The target is an Hpt domain-containing protein from Gammaproteobacteria.

Target sequence: MSVIDQEHAISLLGGHEVIYKKILQKFIDSVDAGSYSFTANDVNGDFDAVARIIHSVKGVSENVGAMKVKELAVVLDQQAKDHLTNDIISGIDGYNAAMAEACNEIRQILSL

Starting nanobody binder, numbered sequentially along the chain: EVQLVESGGGLVQAGGSLRLSCVASGIMNEDNIYAWYRQPPGNERDWVATIWEGQRYYADSVKGRFTVSRDNAKNTLYLQMNSLEPEDTATYYCWDVLDYIWGQGTLVTVSS

Structure prediction before any mutation:
């Protein structure tokens, strides 16, 4: 089963594969820049920044078709709204693993 | 921080026309992709139109009636809507696709 749901993501863009590939490349560039990364220290030290990252990932993961990442981000986003610091910290490893898996497949889709 | 603000919505009779505007607080990048979406009352957002590098893409339901355009000097995206039908009633959103930024929306109501 595919880690990246390309059909769903492309349908949100009106079926335009070329636009989808540009979105995938922007996502990889953002991951490489650390834009979606956070640590337990960040959760305890700059909670609002972590909450913003999680909220952004919830939206962007659907745009790229990373549906496992989206499912995790939905849970993390609710935990951020409820200020459940320890639950967010407990979820970081699962979040990082899902992101890595999505990035690996996206790089394959882009022939990187 | 780039923001998008939609305007131009309102009440219009079936068969009428409206032009929506989306003003960006920053410079609209020629490499970026901009889109219009709409959310009918009680429904999910639907893709309407996309503009990218001078190419324009439309949903089948609006082809021939709607035109998307941009004015880079004014940092403004437009949606010209002609021959409006009650089914076009929705909140219309503009979207900066590559930066993952949505506007707050402008309501269009088409009465019979």
């Amino acid at each position: 089963m595919s880690v990246i749901d390309q059909e769903h993501a492309i349908s949100l863009l009106g079926g335009h594969e070329v636009i989808y590939k540009k979105i995938l490349q922007k996502f990889i560039d953002s991951v490489d820049a650390g834009s979606y990364s956070f640590t337990a220290n960040d959760v305890n030290g700059d909670f609002d920044a972590v909450a913003r990252i999680i909220h952004s990932v919830k939206g962007v993961s659907e745009n790229v078709g990373a549906m496992k990442v989206k499912e995790l981000a939905v849970v993390l986003d609710q935990q951020a709204k409820d200020h459940l610091t320890n639950d967010i910290i407990s979820g970081i490893d699962g979040y990082n693993a899902a992101m890595a898996e999505a990035c690996n497949e996206i790089r394959q889709i882009l022939s990187l | 921080e780039v923001q998008l603000v939609e305007s131009g919505g309102g009440l219009v009779q079936a068969g009428g026309s409206l032009r929506l505007s989306c003003v960006a607080s920053g410079i609209m990048n020629e490499d970026n992709i901009y889109a219009w979406y709409r959310q009918p009352p009680g429904n999910e957002r639907d893709w309407v139109a996309t503009i990218w590098e001078g190419q324009r893409y439309y949903a089948d339901s609006v082809k021939g009636r709607f035109t998307v355009s941009r004015d880079n000097a004014k940092n403004t995206l437009y949606l010209q809507m002609n021959s409006l039908e009650p089914e076009d009633t929705a909140t219309y959103y503009c979207w900066d696709v590559l930066d993952y930024i949505w506007g707050q929306g402008t309501l269009v109501t088409v009465s019979s």

Every structure and outcome here is a computed prediction, not an experimental measurement.

## Candidate 1: positions 31 and 98

What happens when the binder takes Asp31→Glu in CDR1 and Leu98→Phe in CDR3?

Result: The pair is predicted to be neutral, so the starting design remains the running best. Asp31 only grazes target Lys22, and Glu31 finds no lasting partner. Leu98 lies against target Lys22, Ile23 and Lys26, with a backbone hydrogen bond to Lys26. Phe98 loses that bond and the Lys22 contact but keeps the other packing, suggesting that a ring is tolerated.

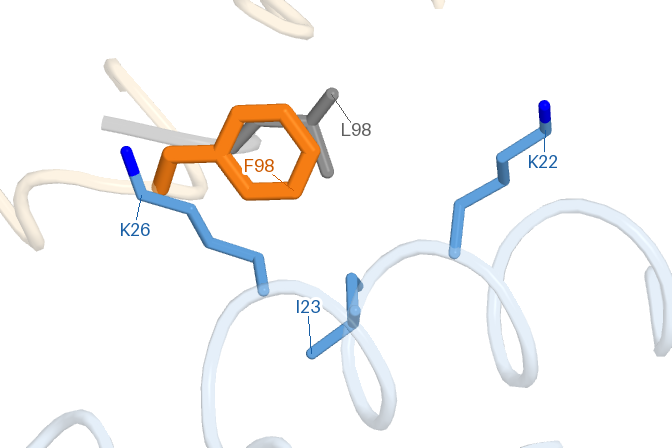
Leu98→Phe beside target Lys22, Ile23 and Lys26, with the old side chain gray, the new one orange and target residues blue. Throughout, dashed lines are the polar contacts of just the one model drawn; the description keeps to bonds found in a majority of the models.

## Candidate 2: positions 31, 98 and 99

How does the binder fare with Asp31→Ile, Leu98→Ile and, in CDR3, Asp99→His?

Result: This combination is predicted to be deleterious and is set aside. No reliable binding pose emerges, so only the old contacts can guide us. Asp99 forms a salt bridge with target Lys26 that mostly uncharged histidine is unlikely to replace, though the other substitutions may also contribute.

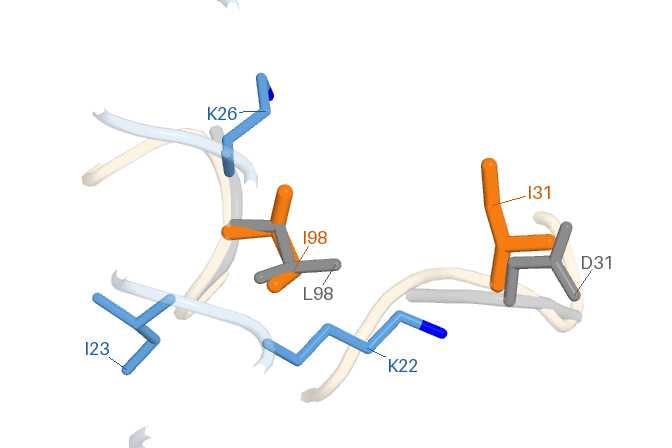
Leu98→Ile and Asp31→Ile, laid onto the earlier pose, with target Lys22, Ile23 and Lys26.

## Candidate 3: positions 57, 98 and 100

What follows from Tyr57→Phe in CDR2, with Leu98→Arg and Tyr100→Glu in CDR3?

Result: The prediction is deleterious, with no dependable pose. In the running best, Tyr57 rests on target His16 and Ile19, and Tyr100 on target Val60. Arg98 would bring positive charge near the target's lysines, and Glu100 negative charge beside a nonpolar valine. Either could be costly.

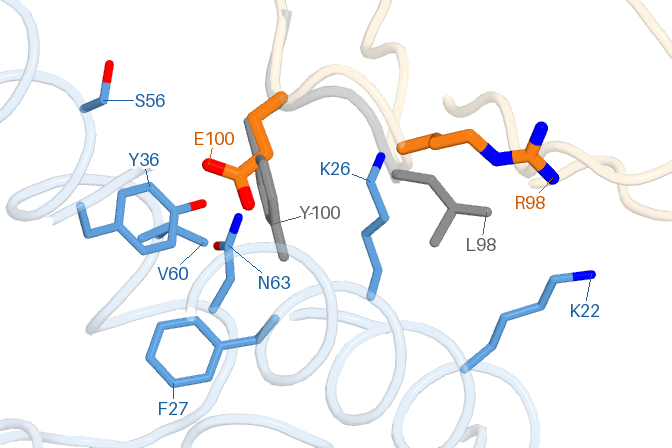
Tyr100→Glu and Leu98→Arg, laid onto the earlier pose, with target residues including Lys22, Lys26 and Val60.

## Candidate 4: positions 31, 33 and 57

What do Asp31→Tyr and Ile33→Glu in CDR1 do alongside Tyr57→Thr?

Result: Together they are predicted to be strongly deleterious, and the binder's placement becomes uncertain. Ile33 and Tyr57 both cover target Ile19, and Ile33 also touches Lys22. Glutamate and threonine may strip away that nonpolar cover, but their effects cannot be separated from that of Tyr31.

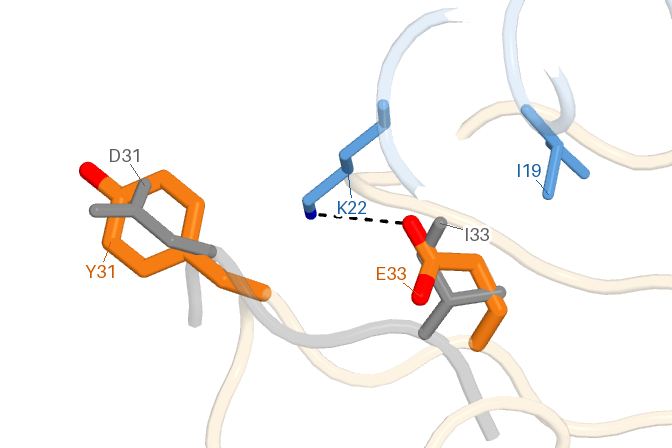
Ile33→Glu and Asp31→Tyr near target Ile19 and Lys22.

## Candidate 5: positions 33 and 99

How does the interface respond to Ile33→Asp with Asp99→Ala?

Result: A deleterious effect is predicted, and no trustworthy pose is found. Aspartate at 33 might seem a partner for target Lys22, but it is poorly suited to covering Ile19. Alanine also removes the charge that pairs with target Lys26, so there are two plausible causes.

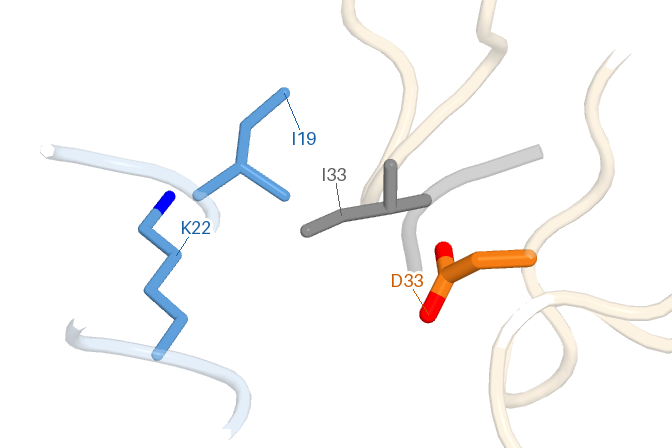
Ile33→Asp near target Ile19 and Lys22.

## Candidate 6: position 33

What does Ile33→Ser do by itself?

Result: It is predicted to be deleterious, leaving the pose unresolved. Here the cost belongs to one position. Small, polar serine probably cannot reproduce isoleucine's packing against target Ile19 and Lys22, whose long side chain is hydrocarbon below its charged tip.

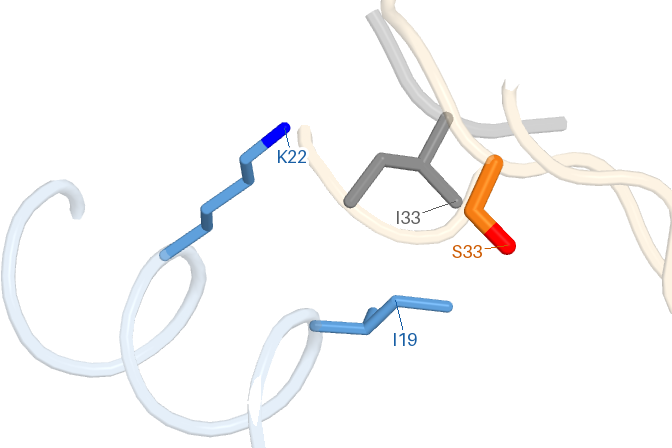
Ile33→Ser near target Ile19 and Lys22.

## Candidate 7: positions 57, 98 and 100

What comes of combining Tyr57→Met, Leu98→Ile and Tyr100→Gly?

Result: The set is predicted to be deleterious, with no clear docking arrangement. Glycine has no side chain to lay against target Val60 and makes the loop more flexible. Met57 and Ile98 are hydrophobic but differ in shape from the residues they replace, so they may share the responsibility.

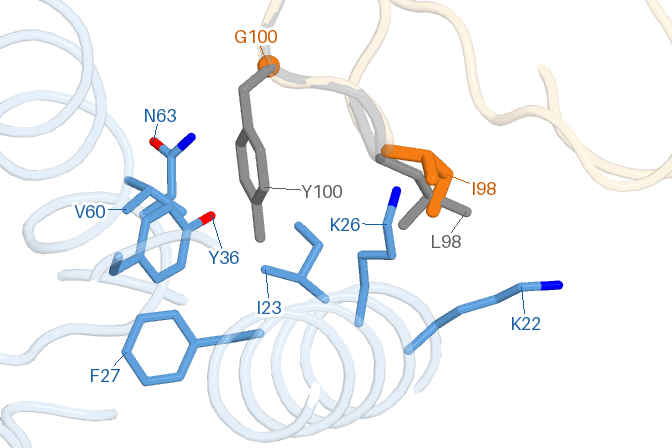
Leu98→Ile and Tyr100→Gly, laid onto the earlier pose, with target residues including Ile23, Lys26 and Val60.

## Candidate 8: positions 53, 57 and 98

What if charges are redistributed through Glu53→Leu in CDR2, Tyr57→Lys and Leu98→Glu?

Result: The predicted effect is deleterious, and the binder has no well-defined position. Leucine cannot keep Glu53's salt bridge to target Lys22. Glu98 could complement the nearby lysines, but would also put a charge against target Ile23. The part played by Lys57 is unknown.

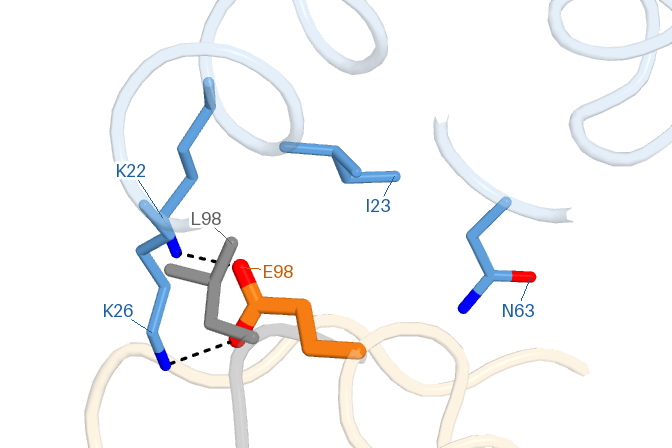
Leu98→Glu with target Lys22, Ile23, Lys26 and Asn63.

## Candidate 9: positions 33 and 100

Where does Ile33→Thr with Tyr100→His leave the binder?

Result: These substitutions are predicted to be deleterious and yield no convincing pose. Threonine branches like isoleucine but offers target Ile19 less nonpolar surface. Histidine would present a smaller, more polar ring to target Val60. This candidate alone cannot tell us which matters.

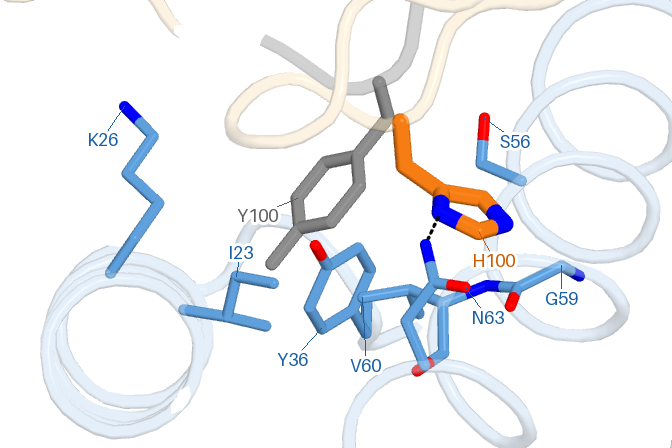
Tyr100→His with target residues including Gly59, Val60 and Asn63.

## Candidate 10: positions 57 and 98

What is the effect of Tyr57→Ser and Leu98→Asp?

Result: Again without a reliable pose, the pair is predicted to be deleterious. Short polar side chains would likely give up packing on target His16 and Ile19 at position 57, and on Ile23 at 98. Every charged residue tried at 98 appears in a deleterious candidate, though never alone.

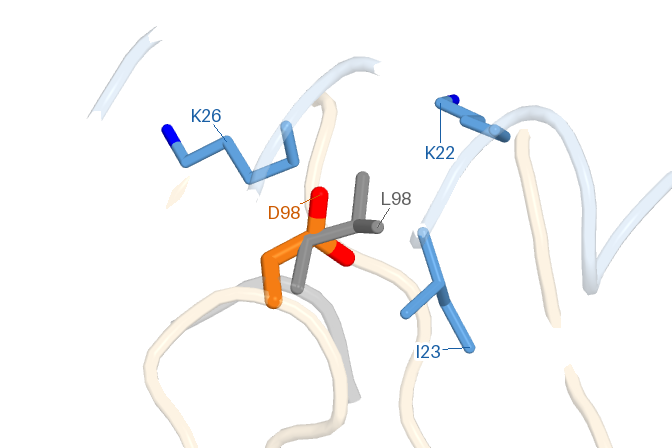
Leu98→Asp beside target Lys22, Ile23 and Lys26.

## Candidate 11: positions 31, 33 and 57

How do Asp31→Leu, Ile33→Tyr and Tyr57→Phe work together?

Result: They are predicted to be deleterious, and no settled pose appears. Tyrosine's bulk or hydroxyl may fit poorly where Ile33 meets target Ile19 and Lys22. Phe57 only removes a hydroxyl and Asp31 has little contact to lose, but neither of those substitutions can be cleared.

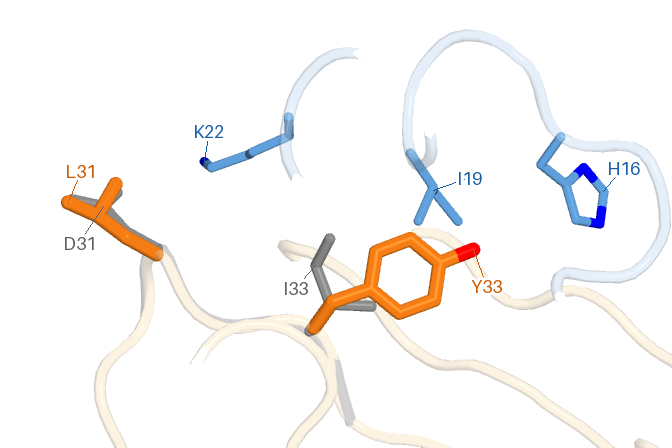
Ile33→Tyr and Asp31→Leu, laid onto the earlier pose, with target His16, Ile19 and Lys22.

## Candidate 12: positions 33, 57 and 98

What happens with phenylalanine throughout: Ile33→Phe, Tyr57→Phe and Leu98→Phe?

Result: This trio is predicted to be neutral, and the running best is unchanged. Phe33 leaves target Ile19 to lie against Lys22, Ile23 and Lys26, while Phe57 keeps Ile19 but loses His16. Phe98 retains target Ile23 and Lys26 and reaches Phe27, Tyr36 and Val60, giving up Lys22 and the backbone hydrogen bond. Binder Val97 also loses target Ile23. The new packing seems only to offset the losses.

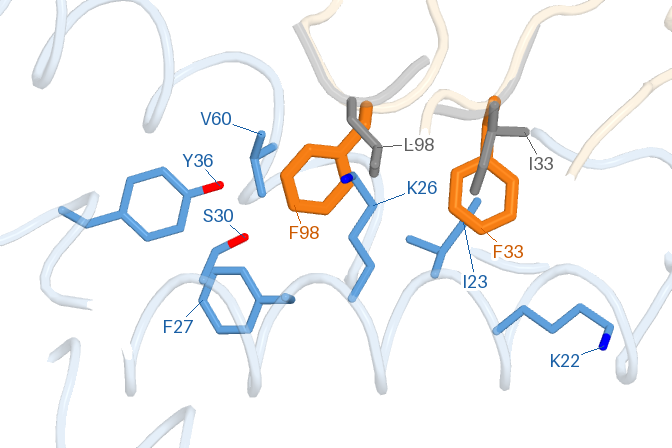
Leu98→Phe and Ile33→Phe, with the old binder laid onto the new pose, among target residues including Ile23, Lys26 and Phe27.

## Candidate 13: position 33

What does Ile33→Thr do without a second substitution?

Result: Threonine alone is predicted to be deleterious, with the pose left uncertain. As with serine, a smaller polar residue seems an inadequate partner for target Ile19 and Lys22. This substitution could account for candidate 9, which therefore says little about His100.

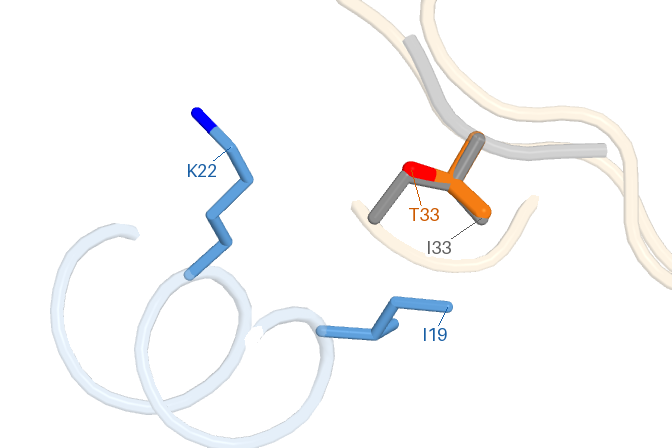
Ile33→Thr near target Ile19 and Lys22.

## Candidate 14: position 100

How does the binder respond to Tyr100→Asn?

Result: The substitution is predicted to be strongly beneficial, and this candidate becomes the running best. Asn100 keeps the packing on target Val60 and adds a hydrogen bond to target Asn63. A compact, uncharged amide apparently suits this meeting of nonpolar and polar helical residues better than a large ring.

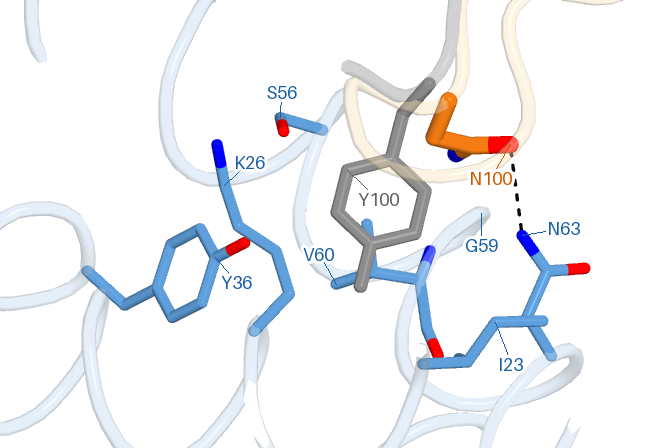
Tyr100→Asn with target residues including Gly59, Val60 and Asn63.

## Candidate 15: positions 32 and 57

With Asn100 in place, what do Asn32→Thr in CDR1 and Tyr57→Arg do?

Result: The prediction is beneficial, and both enter the running best. Tyr57, which by now touches only His16 in a target loop, gives way to an arginine that both packs on and hydrogen-bonds to it. Binder framework residue Trp47 trades target His16 for Leu13. Neither residue at 32 makes a stable contact, so arginine's reach and hydrogen-bond donors are the likelier explanation, although it is not tested alone.

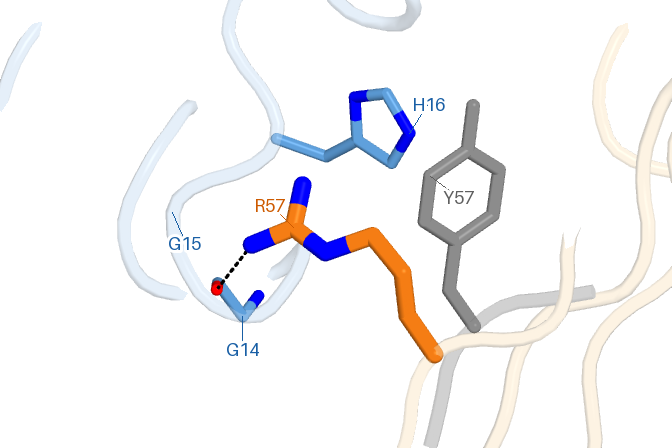
Tyr57→Arg beside target Gly14, Gly15 and His16.

## Candidate 16: position 98

What does Leu98→Tyr do to this running best?

Result: It is predicted to be strongly deleterious and is not kept. Tyr98 trades Leu98's contact with target Lys22 and backbone bond to Lys26 for packing on Lys26, Phe27 and Val60 and a hydrogen bond to Tyr36, while keeping Ile23. The binder shifts: its Trp47 moves from target Leu13 to His16, its Thr50 meets Ile19, and its Glu53 pairs with Lys22.

However, Arg57's hydrogen bond to target His16 and Asp99's salt bridge to target Lys26 are lost, which may outweigh these gains. Phenylalanine is tolerated in candidates 1 and 12, so the hydroxyl or the changed background may matter more than ring size.

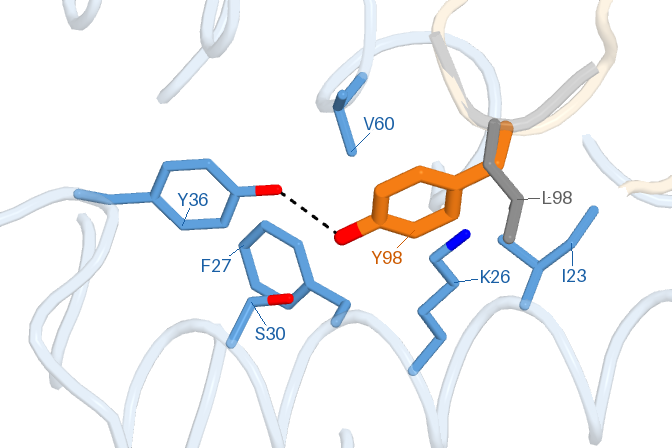
Leu98→Tyr, with the old binder laid onto the new pose, among target residues including Lys26, Phe27 and Tyr36.

## Candidate 17: positions 33 and 98

What about Ile33→Trp together with Leu98→Ile?

Result: A strongly deleterious effect is predicted, with no credible pose. Tryptophan may be too large where Ile33 meets target Ile19, and isoleucine branches closer to the backbone than leucine, possibly disturbing the fit against target Lys22 and Ile23. All three candidates containing Ile98 are deleterious, but none isolates it.

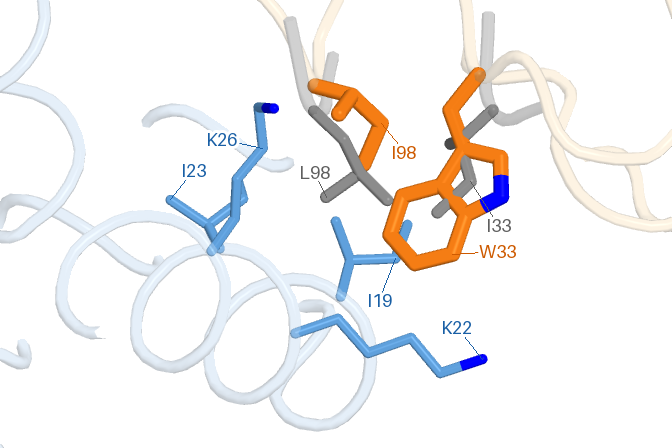
Leu98→Ile and Ile33→Trp with target Ile19, Lys22, Ile23 and Lys26.

## Candidate 18: positions 34, 52 and 55

What follows from Tyr34→Met in CDR1, with Trp52→Glu and Gln55→Gly in CDR2?

Result: The combination is predicted to be beneficial and becomes the running best. Trp52 lies against target Val18 and Lys22, whereas Glu52 packs on Ile19 and forms a salt bridge with Lys22. That charge pairing is a plausible source of the gain. Positions 34 and 55 have no persistent target contact before or after, but could act through loop shape.

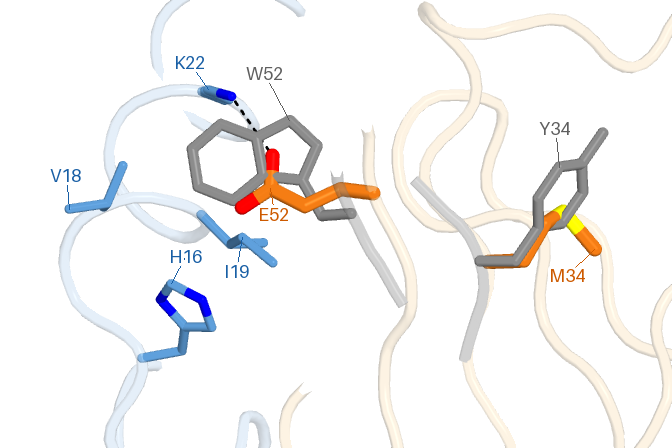
Trp52→Glu and Tyr34→Met with target His16, Val18, Ile19 and Lys22.

## What the predictions favor

Candidate 18 is the best design overall, with a confidently modelled interface and a large predicted improvement over the start. It carries Asn32→Thr, Tyr34→Met, Trp52→Glu, Gln55→Gly, Tyr57→Arg and Tyr100→Asn.

Final sequence: EVQLVESGGGLVQAGGSLRLSCVASGIMNEDTIMAWYRQPPGNERDWVATIEEGGRRYADSVKGRFTVSRDNAKNTLYLQMNSLEPEDTATYYCWDVLDNIWGQGTLVTVSS

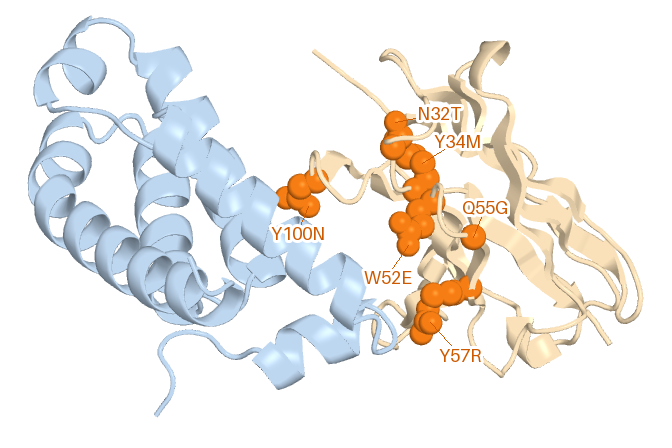
The final complex, with the target pale blue, the binder pale orange and side chains that differ from the start as orange spheres.

The predictions favor nonpolar side chains against the target's helical surface: binder Ile33 on Ile19, Val97 on Ile23, and Leu98 on Lys22 and Ile23. The binder's Trp47 and Trp95 cover target Leu13, and its Tyr37 hydrogen-bonds to the backbone of target Leu12, although substitutions at these positions and at 97 are untested.

Around that packing, they favor well-placed polar partners. The clearest is a small amide at binder position 100, touching target Val60 and bonding to Asn63. Acidic residues at 52 and 99 pair with target Lys22 and Lys26, and arginine at 57 bonds to target His16, though the evidence for these comes from combined substitutions.

They disfavor small polar residues at 33 and tyrosine at 98. Less certainly, they argue against charges at either position, tyrosine or tryptophan at 33, isoleucine at 98, and removing Asp99. Phenylalanines at 33 and 98 add contacts without a predicted gain, so extra packing alone appears insufficient for this target.